# Shaping a nanobody interface on L-dopachrome isomerase

A loop aspartate, with a phenylalanine close by, marked this site on L-dopachrome isomerase from Diversispora epigaea. All structures here were computer models, and the effects on binding were predicted from them rather than measured.

Target sequence: MPVIEVKTNVKVQNHHEFLTELSTLIADLLDRTVAVTWASLEDCKSLYFASNNDPAYIVRVKSVFTIDLEHNKETSKKLSEFFYNKLGAPNDRGIIFFADPGKENCGWNGTTLVALDV

Starting nanobody: QVQLVESGGGLAKPGGSLRLSCVATGTFDNKLPEGWYRQAPGKDRELVAEIGSRGSTKYADSVKGRFTISRDDAKNAVYLQMSDLKSEDTAVYYCNIEGVRVPGGRVYIEYYWGQGTRVTVSS

In silico complex, binder last:
Amino acid sequence: MPVIEVKTNVKVQNHHEFLTELSTLIADLLDRTVAVTWASLEDCKSLYFASNNDPAYIVRVKSVFTIDLEHNKETSKKLSEFFYNKLGAPNDRGIIFFADPGKENCGWNGTTLVALDV
Amino acid sequence: QVQLVESGGGLAKPGGSLRLSCVATGTFDNKLPEGWYRQAPGKDRELVAEIGSRGSTKYADSVKGRFTISRDDAKNAVYLQMSDLKSEDTAVYYCNIEGVRVPGGRVYIEYYWGQGTRVTVSS
Repeated sequence: MPVIEVKTNVKVQNHHEFLTELSTLIADLLDRTVAVTWASLEDCKSLYFASNNDPAYIVRVKSVFTIDLEHNKETSKKLSEFFYNKLGAPNDRGIIFFADPGKENCGWNGTTLVALDV
Repeated sequence: QVQLVESGGGLAKPGGSLRLSCVATGTFDNKLPEGWYRQAPGKDRELVAEIGSRGSTKYADSVKGRFTISRDDAKNAVYLQMSDLKSEDTAVYYCNIEGVRVPGGRVYIEYYWGQGTRVTVSS
């Protein structure tokens, strides 16, 4: 189950359209289905980088698959292109955190994502 | 119905090689076998290797550099090439499919398992 969380100081006009496109993109990049993809957007009034409020973003990506240096480089590239196009934020004004928590550390439906628990 | 058939297990010496095969038969919603798990006596089943529909791979730390997962979509098959076998690799090996269904907007994750193939590594 991929999870992507976006915080930005850019007001997004159509949250549904943004999240639909983002969900499709991250599911493809992480080799997963959109049917089990989580995406959230917080378009805050204040987000500082380098002591200013110019367009910027803080993004967190969590998945139990395709999280490693080689894949993260490609995922970072494609997400940065998406955020530039959608937010007008330059690539050097965004940071993306990647984490693989492990299936045993993901809870869902009253259990974990470990295959043996279902 | 879905059936998964593992093969290629057997007895090996330390440092030897084996190639496991997993073939899916029956009706799937475009899902192929995607992972190899193993279970040693008295232990929990653990992930060995996983392969995505786009060819991405993940390995347990204990098998990195020794085992290689691959797929042949035309044969509905997934393979595990095991090299430099160790006694700690002794287990029953299972392949799986993770099925995702969304009836009425509710997400269900189902796991389909084969009967397993035994691998024994002994001196």

Numbering runs sequentially along each chain, not by an antibody scheme. Initially, the binder's CDR2 lay against target Asp31 and Phe65, while CDR3 and the framework reached target Val36, Trp108, Ala115 and Leu116. Each candidate was built from and compared with the reference, meaning the best design so far.

## CDR2 and the end of CDR3

The first candidate carried tyrosine in place of Gly52 and glycine in place of Tyr111. It was expected to be a much weaker binder and could not be placed reliably. Gly52 had grazed target Asp31 and Phe65, and Tyr111 had rested on target Ala115. Crowding at one spot or lost packing at the other could have been responsible.

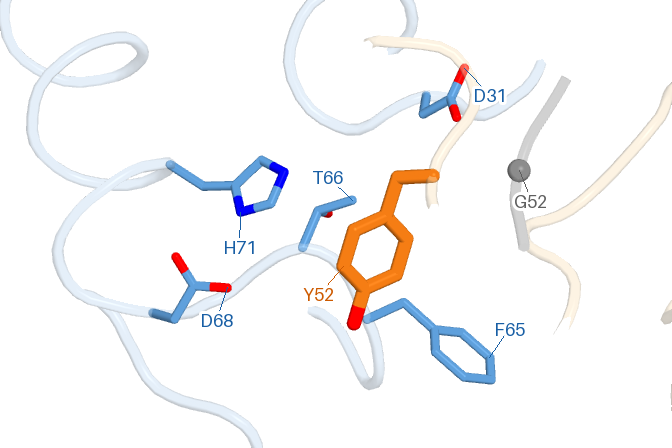
Tyrosine in place of Gly52 near target Asp31 and Phe65, with the old residue gray, the new one orange and the target blue. These views use one predicted model apiece and draw its polar contacts as dashes; the description keeps to bonds found in a majority of the models.

Lysine in place of Arg54, methionine in place of Lys58 and histidine in place of Tyr111 were together expected to make a stronger binder, which became the reference. Lys54 preserved the salt bridge to target Asp28, and His111 stayed against target Ala115, although binder Trp113 left it. Met58 gave up polar bonds to target Val64 and Asp100 but still met target Phe65, a plausible partner for a flexible, nonpolar side chain. No single edit could be credited here.

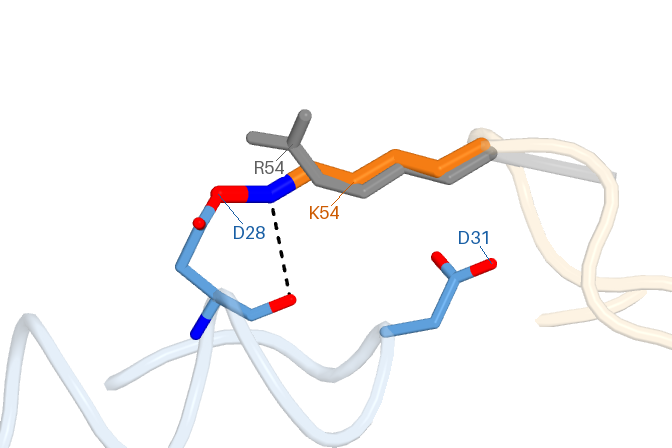
Lysine in place of Arg54, with target Asp28 and Asp31.

## CDR1 and CDR2 around target Phe65

With leucine in place of Pro33, the nanobody was expected to be a stronger binder, and the edit was kept. Proline had made no lasting contact, whereas leucine lay against target Arg32 and Phe65, probably burying more nonpolar surface. Binder Glu50 lost its salt bridge to target Arg32, but binder Leu32 reached target Thr33, and binder Tyr37 and Gly55 gained hydrogen bonds to target Lys103 and Asp31, respectively.

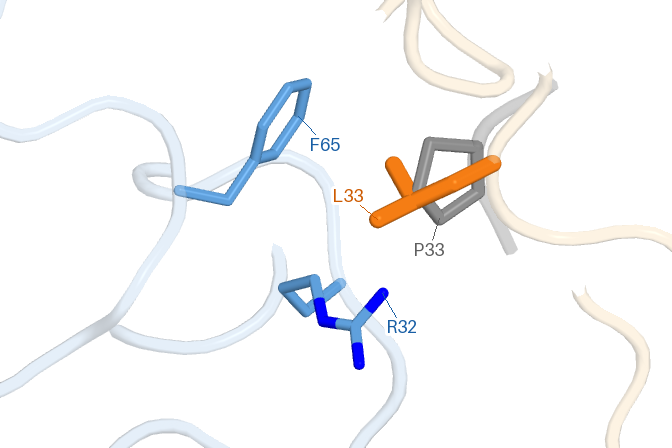
Leucine in place of Pro33, with target Arg32 and Phe65.

Next came valine in place of Leu33, lysine in place of Gly52 and histidine in place of Ser53. A much weaker binder was expected, with no dependable pose. Shorter valine may have missed target Arg32 and Phe65, while the larger CDR2 residues may have disrupted Ser53's former hydrogen bonds to target Asp31.

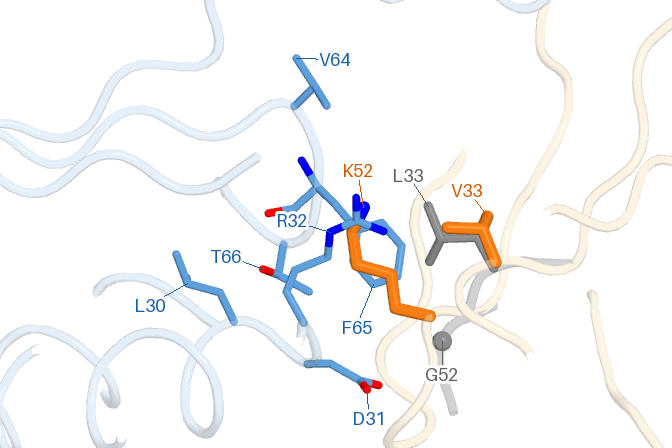
Valine in place of Leu33 and lysine in place of Gly52, overlaid on the earlier pose near target Asp31, Arg32 and Phe65.

Tyrosine in place of Ser56 was expected to give a weaker binder. Serine had formed both backbone and side-chain hydrogen bonds with target Asp31. The ring reached further, to target Thr66 and His71, but those bonds disappeared, as did the one from binder Gly55. The extra packing apparently did not compensate.

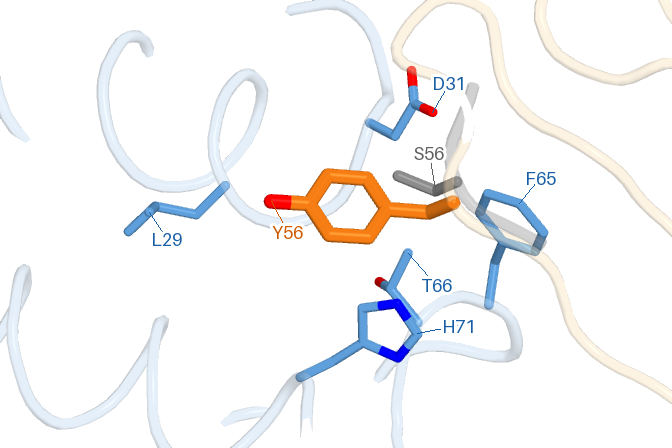
Tyrosine in place of Ser56, with target Asp31, Phe65, Thr66 and His71.

## CDR2 and CDR3 along the target's loops

A candidate with threonine in place of Lys54 and lysine in place of Val107 was expected to be a far weaker binder, and its placement was uncertain. Lys54 had paired with target Asp28, and Val107 had leaned on target Trp108. Removing a salt bridge and putting charge on a hydrophobic contact were both plausible costs.

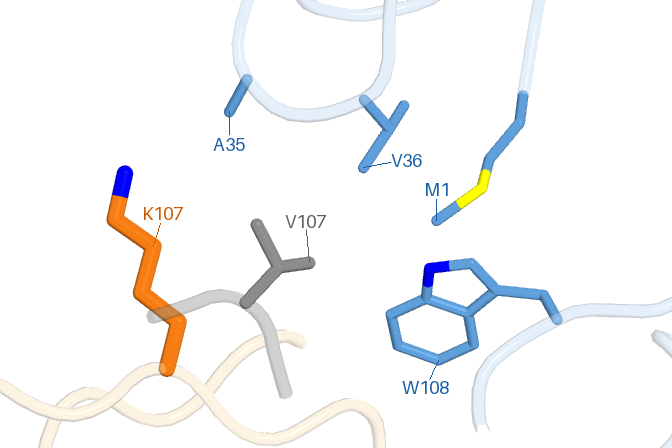
Lysine in place of Val107, overlaid on the earlier pose near target Val36 and Trp108.

For proline in place of Ser53 plus arginine in place of Met58, the expectation was a weaker binder. Proline, which lacks both an amide hydrogen and a hydroxyl, lost serine's bonds to target Asp31. Arg58 recovered the original lysine's polar links to target Val64 and Asp100 but no longer touched target Thr66. Binder Tyr37 also lost its bond to target Lys103. Either edit could have been at fault.

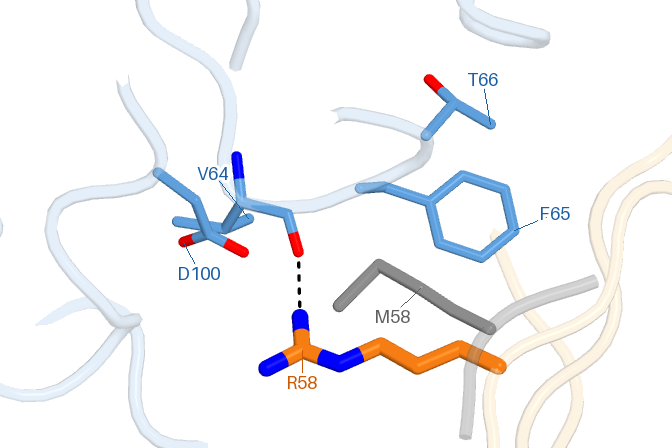
Arginine in place of Met58, with target Val64, Phe65 and Asp100.

Another candidate combined arginine in place of Ser53, aspartate in place of Gly55 and glutamine in place of Ser56, and was expected to be a weaker binder. Gln56 added hydrogen bonds to target Leu29 and His71, but target Asp31 lost its bonds to both serine hydroxyls and to the backbone at binder position 55. The new aspartate may also have repelled it.

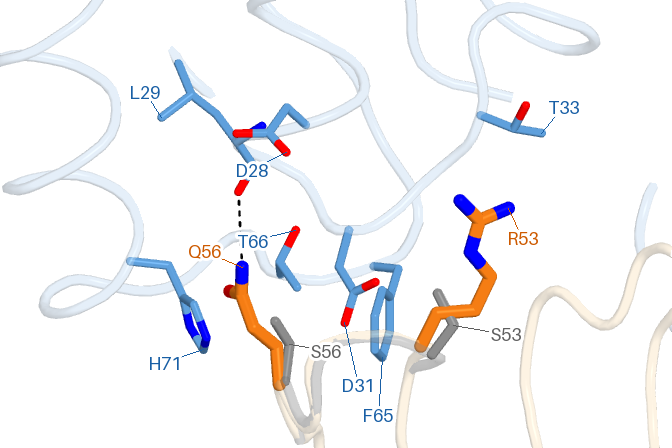
Glutamine in place of Ser56 and arginine in place of Ser53, with target Leu29, Asp31 and His71.

Valine in place of Gly55 was expected to yield a weaker binder. The backbone bond to target Asp31 survived, so the contacts offered no explanation. A beta-branched residue may have strained the loop.

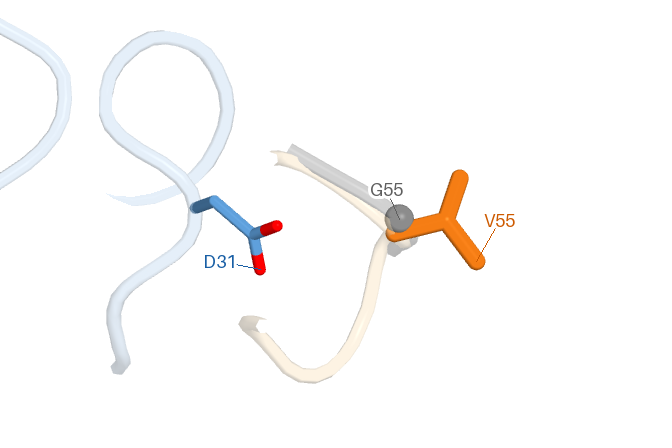
Valine in place of Gly55, beside target Asp31.

## Facing target Thr33 and Ala115

With threonine in place of Leu32 and aspartate in place of Gly52, a much weaker binder was expected, and no trustworthy complex emerged. Leu32 had covered target Thr33, while Gly52 had sat close to target Asp31, where another carboxylate would probably be unwelcome. Every replacement of Gly52 had fared very poorly, though always alongside other edits.

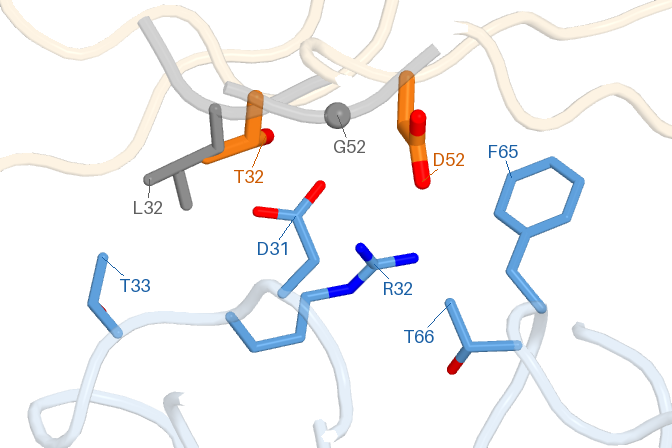
Aspartate in place of Gly52 and threonine in place of Leu32, with target Asp31, Thr33 and Phe65.

Tyrosine in place of His111, a return to the starting residue, was expected to make a weaker binder. Both rings rested on target Ala115, leaving the difference unexplained. The reversal did suggest that histidine had contributed to the earlier combined gain.

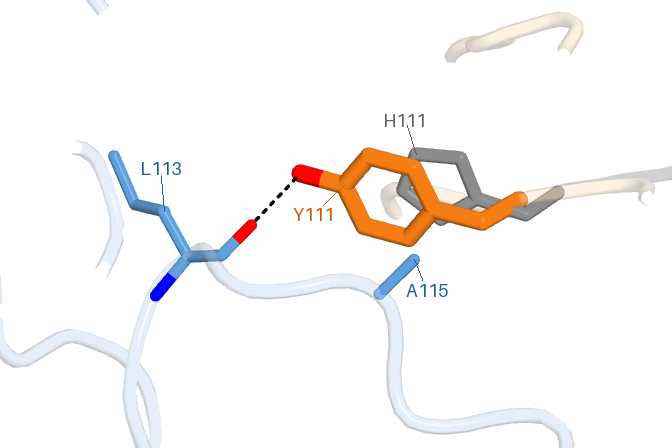
Tyrosine in place of His111, with target Leu113 and Ala115.

The candidate with glutamine in place of Leu32 was expected to be a stronger binder and became the reference. Glutamine retained the packing against target Thr33 and added a hydrogen bond to its backbone, while binder Val100 also reached that threonine. An amide probably suited this partly polar spot better than a hydrocarbon.

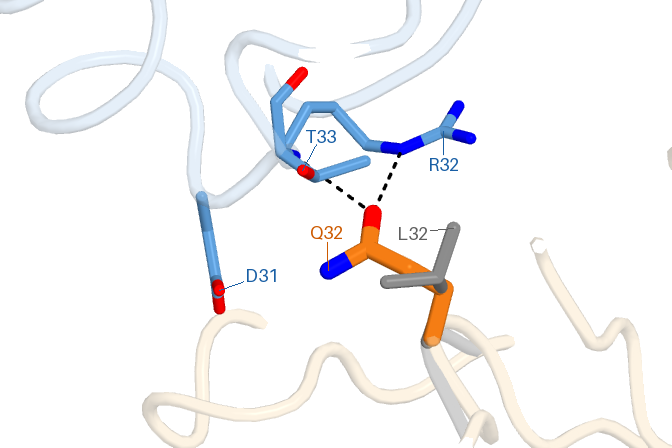
Glutamine in place of Leu32, with target Asp31, Arg32 and Thr33.

## The loops around target Asp31 and Ala35

Lysine in place of Ser53 left expected binding about the same and was not adopted. The hydroxyl bond to target Asp31 went, the backbone bond stayed, and binder Trp113 picked up target Val118. Positive charge near the aspartate may have offset the loss.

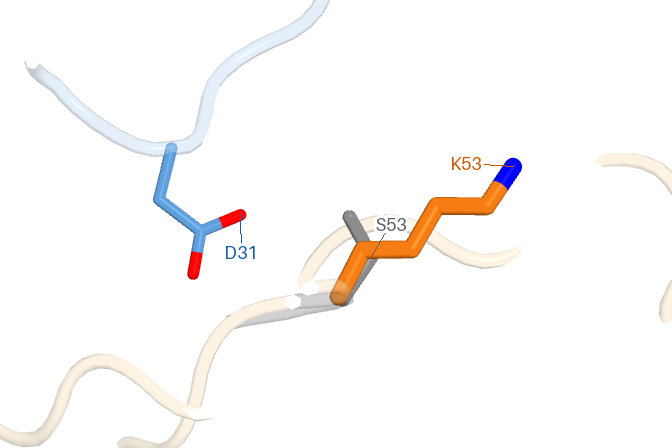
Lysine in place of Ser53, beside target Asp31.

Methionine in place of Glu34, together with lysine in place of Ser53, was expected to produce a stronger binder, and both edits were carried forward. Lys53 again kept only the backbone bond to target Asp31, and binder Gln32 lost its hydrogen bond to target Thr33. Since lysine alone had been neutral, the gain pointed to Met34 or the pairing. Neither residue at position 34 touched the target steadily, so any effect was presumably indirect.

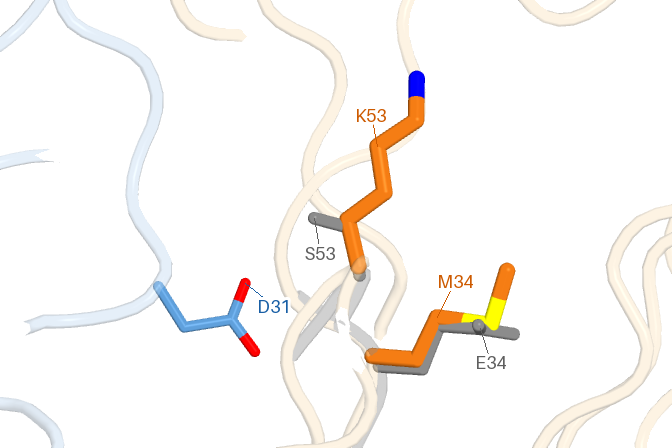
Lysine in place of Ser53 and methionine in place of Glu34, with target Asp31.

Serine in place of Val102 was expected to give a comparable binder, so the reference stood. Both residues only brushed target Ala35, which probably left polarity little to influence.

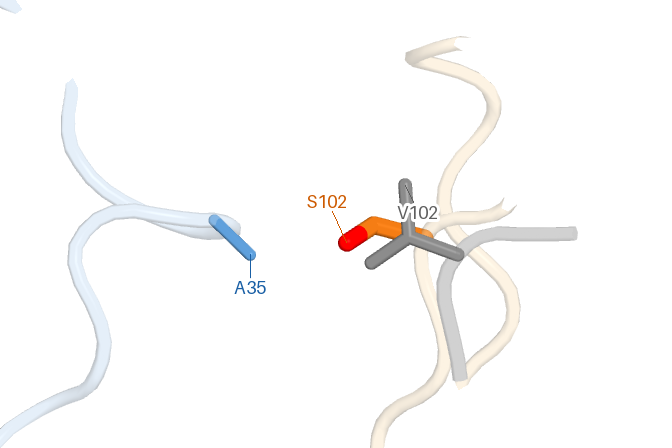
Serine in place of Val102, near target Ala35.

With arginine in place of Lys53, histidine in place of Gly55 and tyrosine in place of Ser56, expected binding was essentially unchanged, and the edits were not kept. All three positions retained backbone bonds to target Asp31, while Tyr56 traded serine's side-chain bond for packing against target Thr66 and His71. The surviving backbone bonds may explain why tyrosine was tolerated here but not earlier.

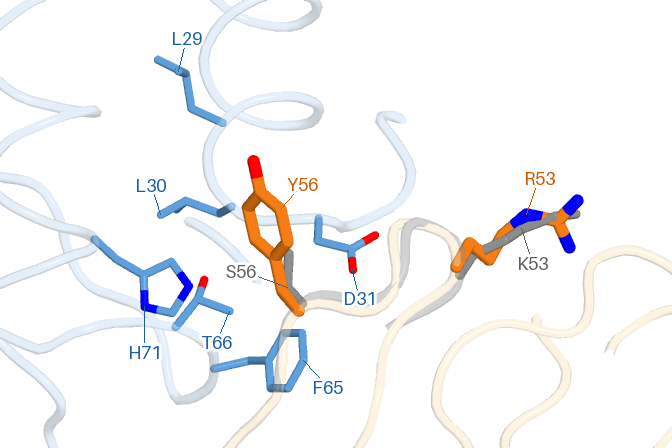
Tyrosine in place of Ser56 and arginine in place of Lys53, with target Asp31, Phe65, Thr66 and His71.

## The whole interface

The best design carried Gln32, Leu33, Met34, Lys53, Lys54, Met58 and His111. Its interface was confidently modelled, and it was expected to be a much stronger binder than the start.

Final nanobody: QVQLVESGGGLAKPGGSLRLSCVATGTFDNKQLMGWYRQAPGKDRELVAEIGKKGSTMYADSVKGRFTISRDDAKNAVYLQMSDLKSEDTAVYYCNIEGVRVPGGRVYIEHYWGQGTRVTVSS

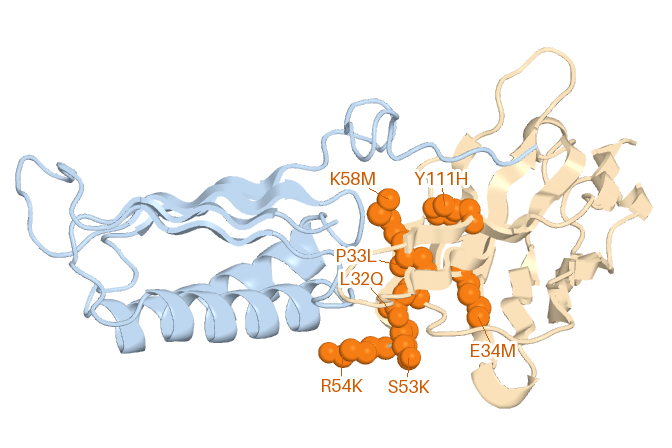
The final complex, with the target pale blue, the binder pale orange and side chains that differ from the start as orange spheres.

The predictions favored a binder whose positions 53 to 56 held target Asp31 through backbone hydrogen bonds, with a positive side chain at 54 for target Asp28. They favored nonpolar Leu33 and Met58 around target Phe65, glutamine at 32 against target Thr33, histidine at 111 on target Ala115 and, alongside Lys53, methionine at 34. Binder Glu50 and Glu98 supplied salt bridges to target Lys103 and Arg32, while hydrophobic Val100 and Ile109 covered the patch formed by target Val36 and Trp108.

They disfavored valine at binder position 55 and bulk at 56 that disrupted the backbone bonds. Less certainly, because the edits came in groups, they argued against replacing binder Gly52, putting proline at 53 or lysine at 107, and bringing acidic side chains near target Asp31.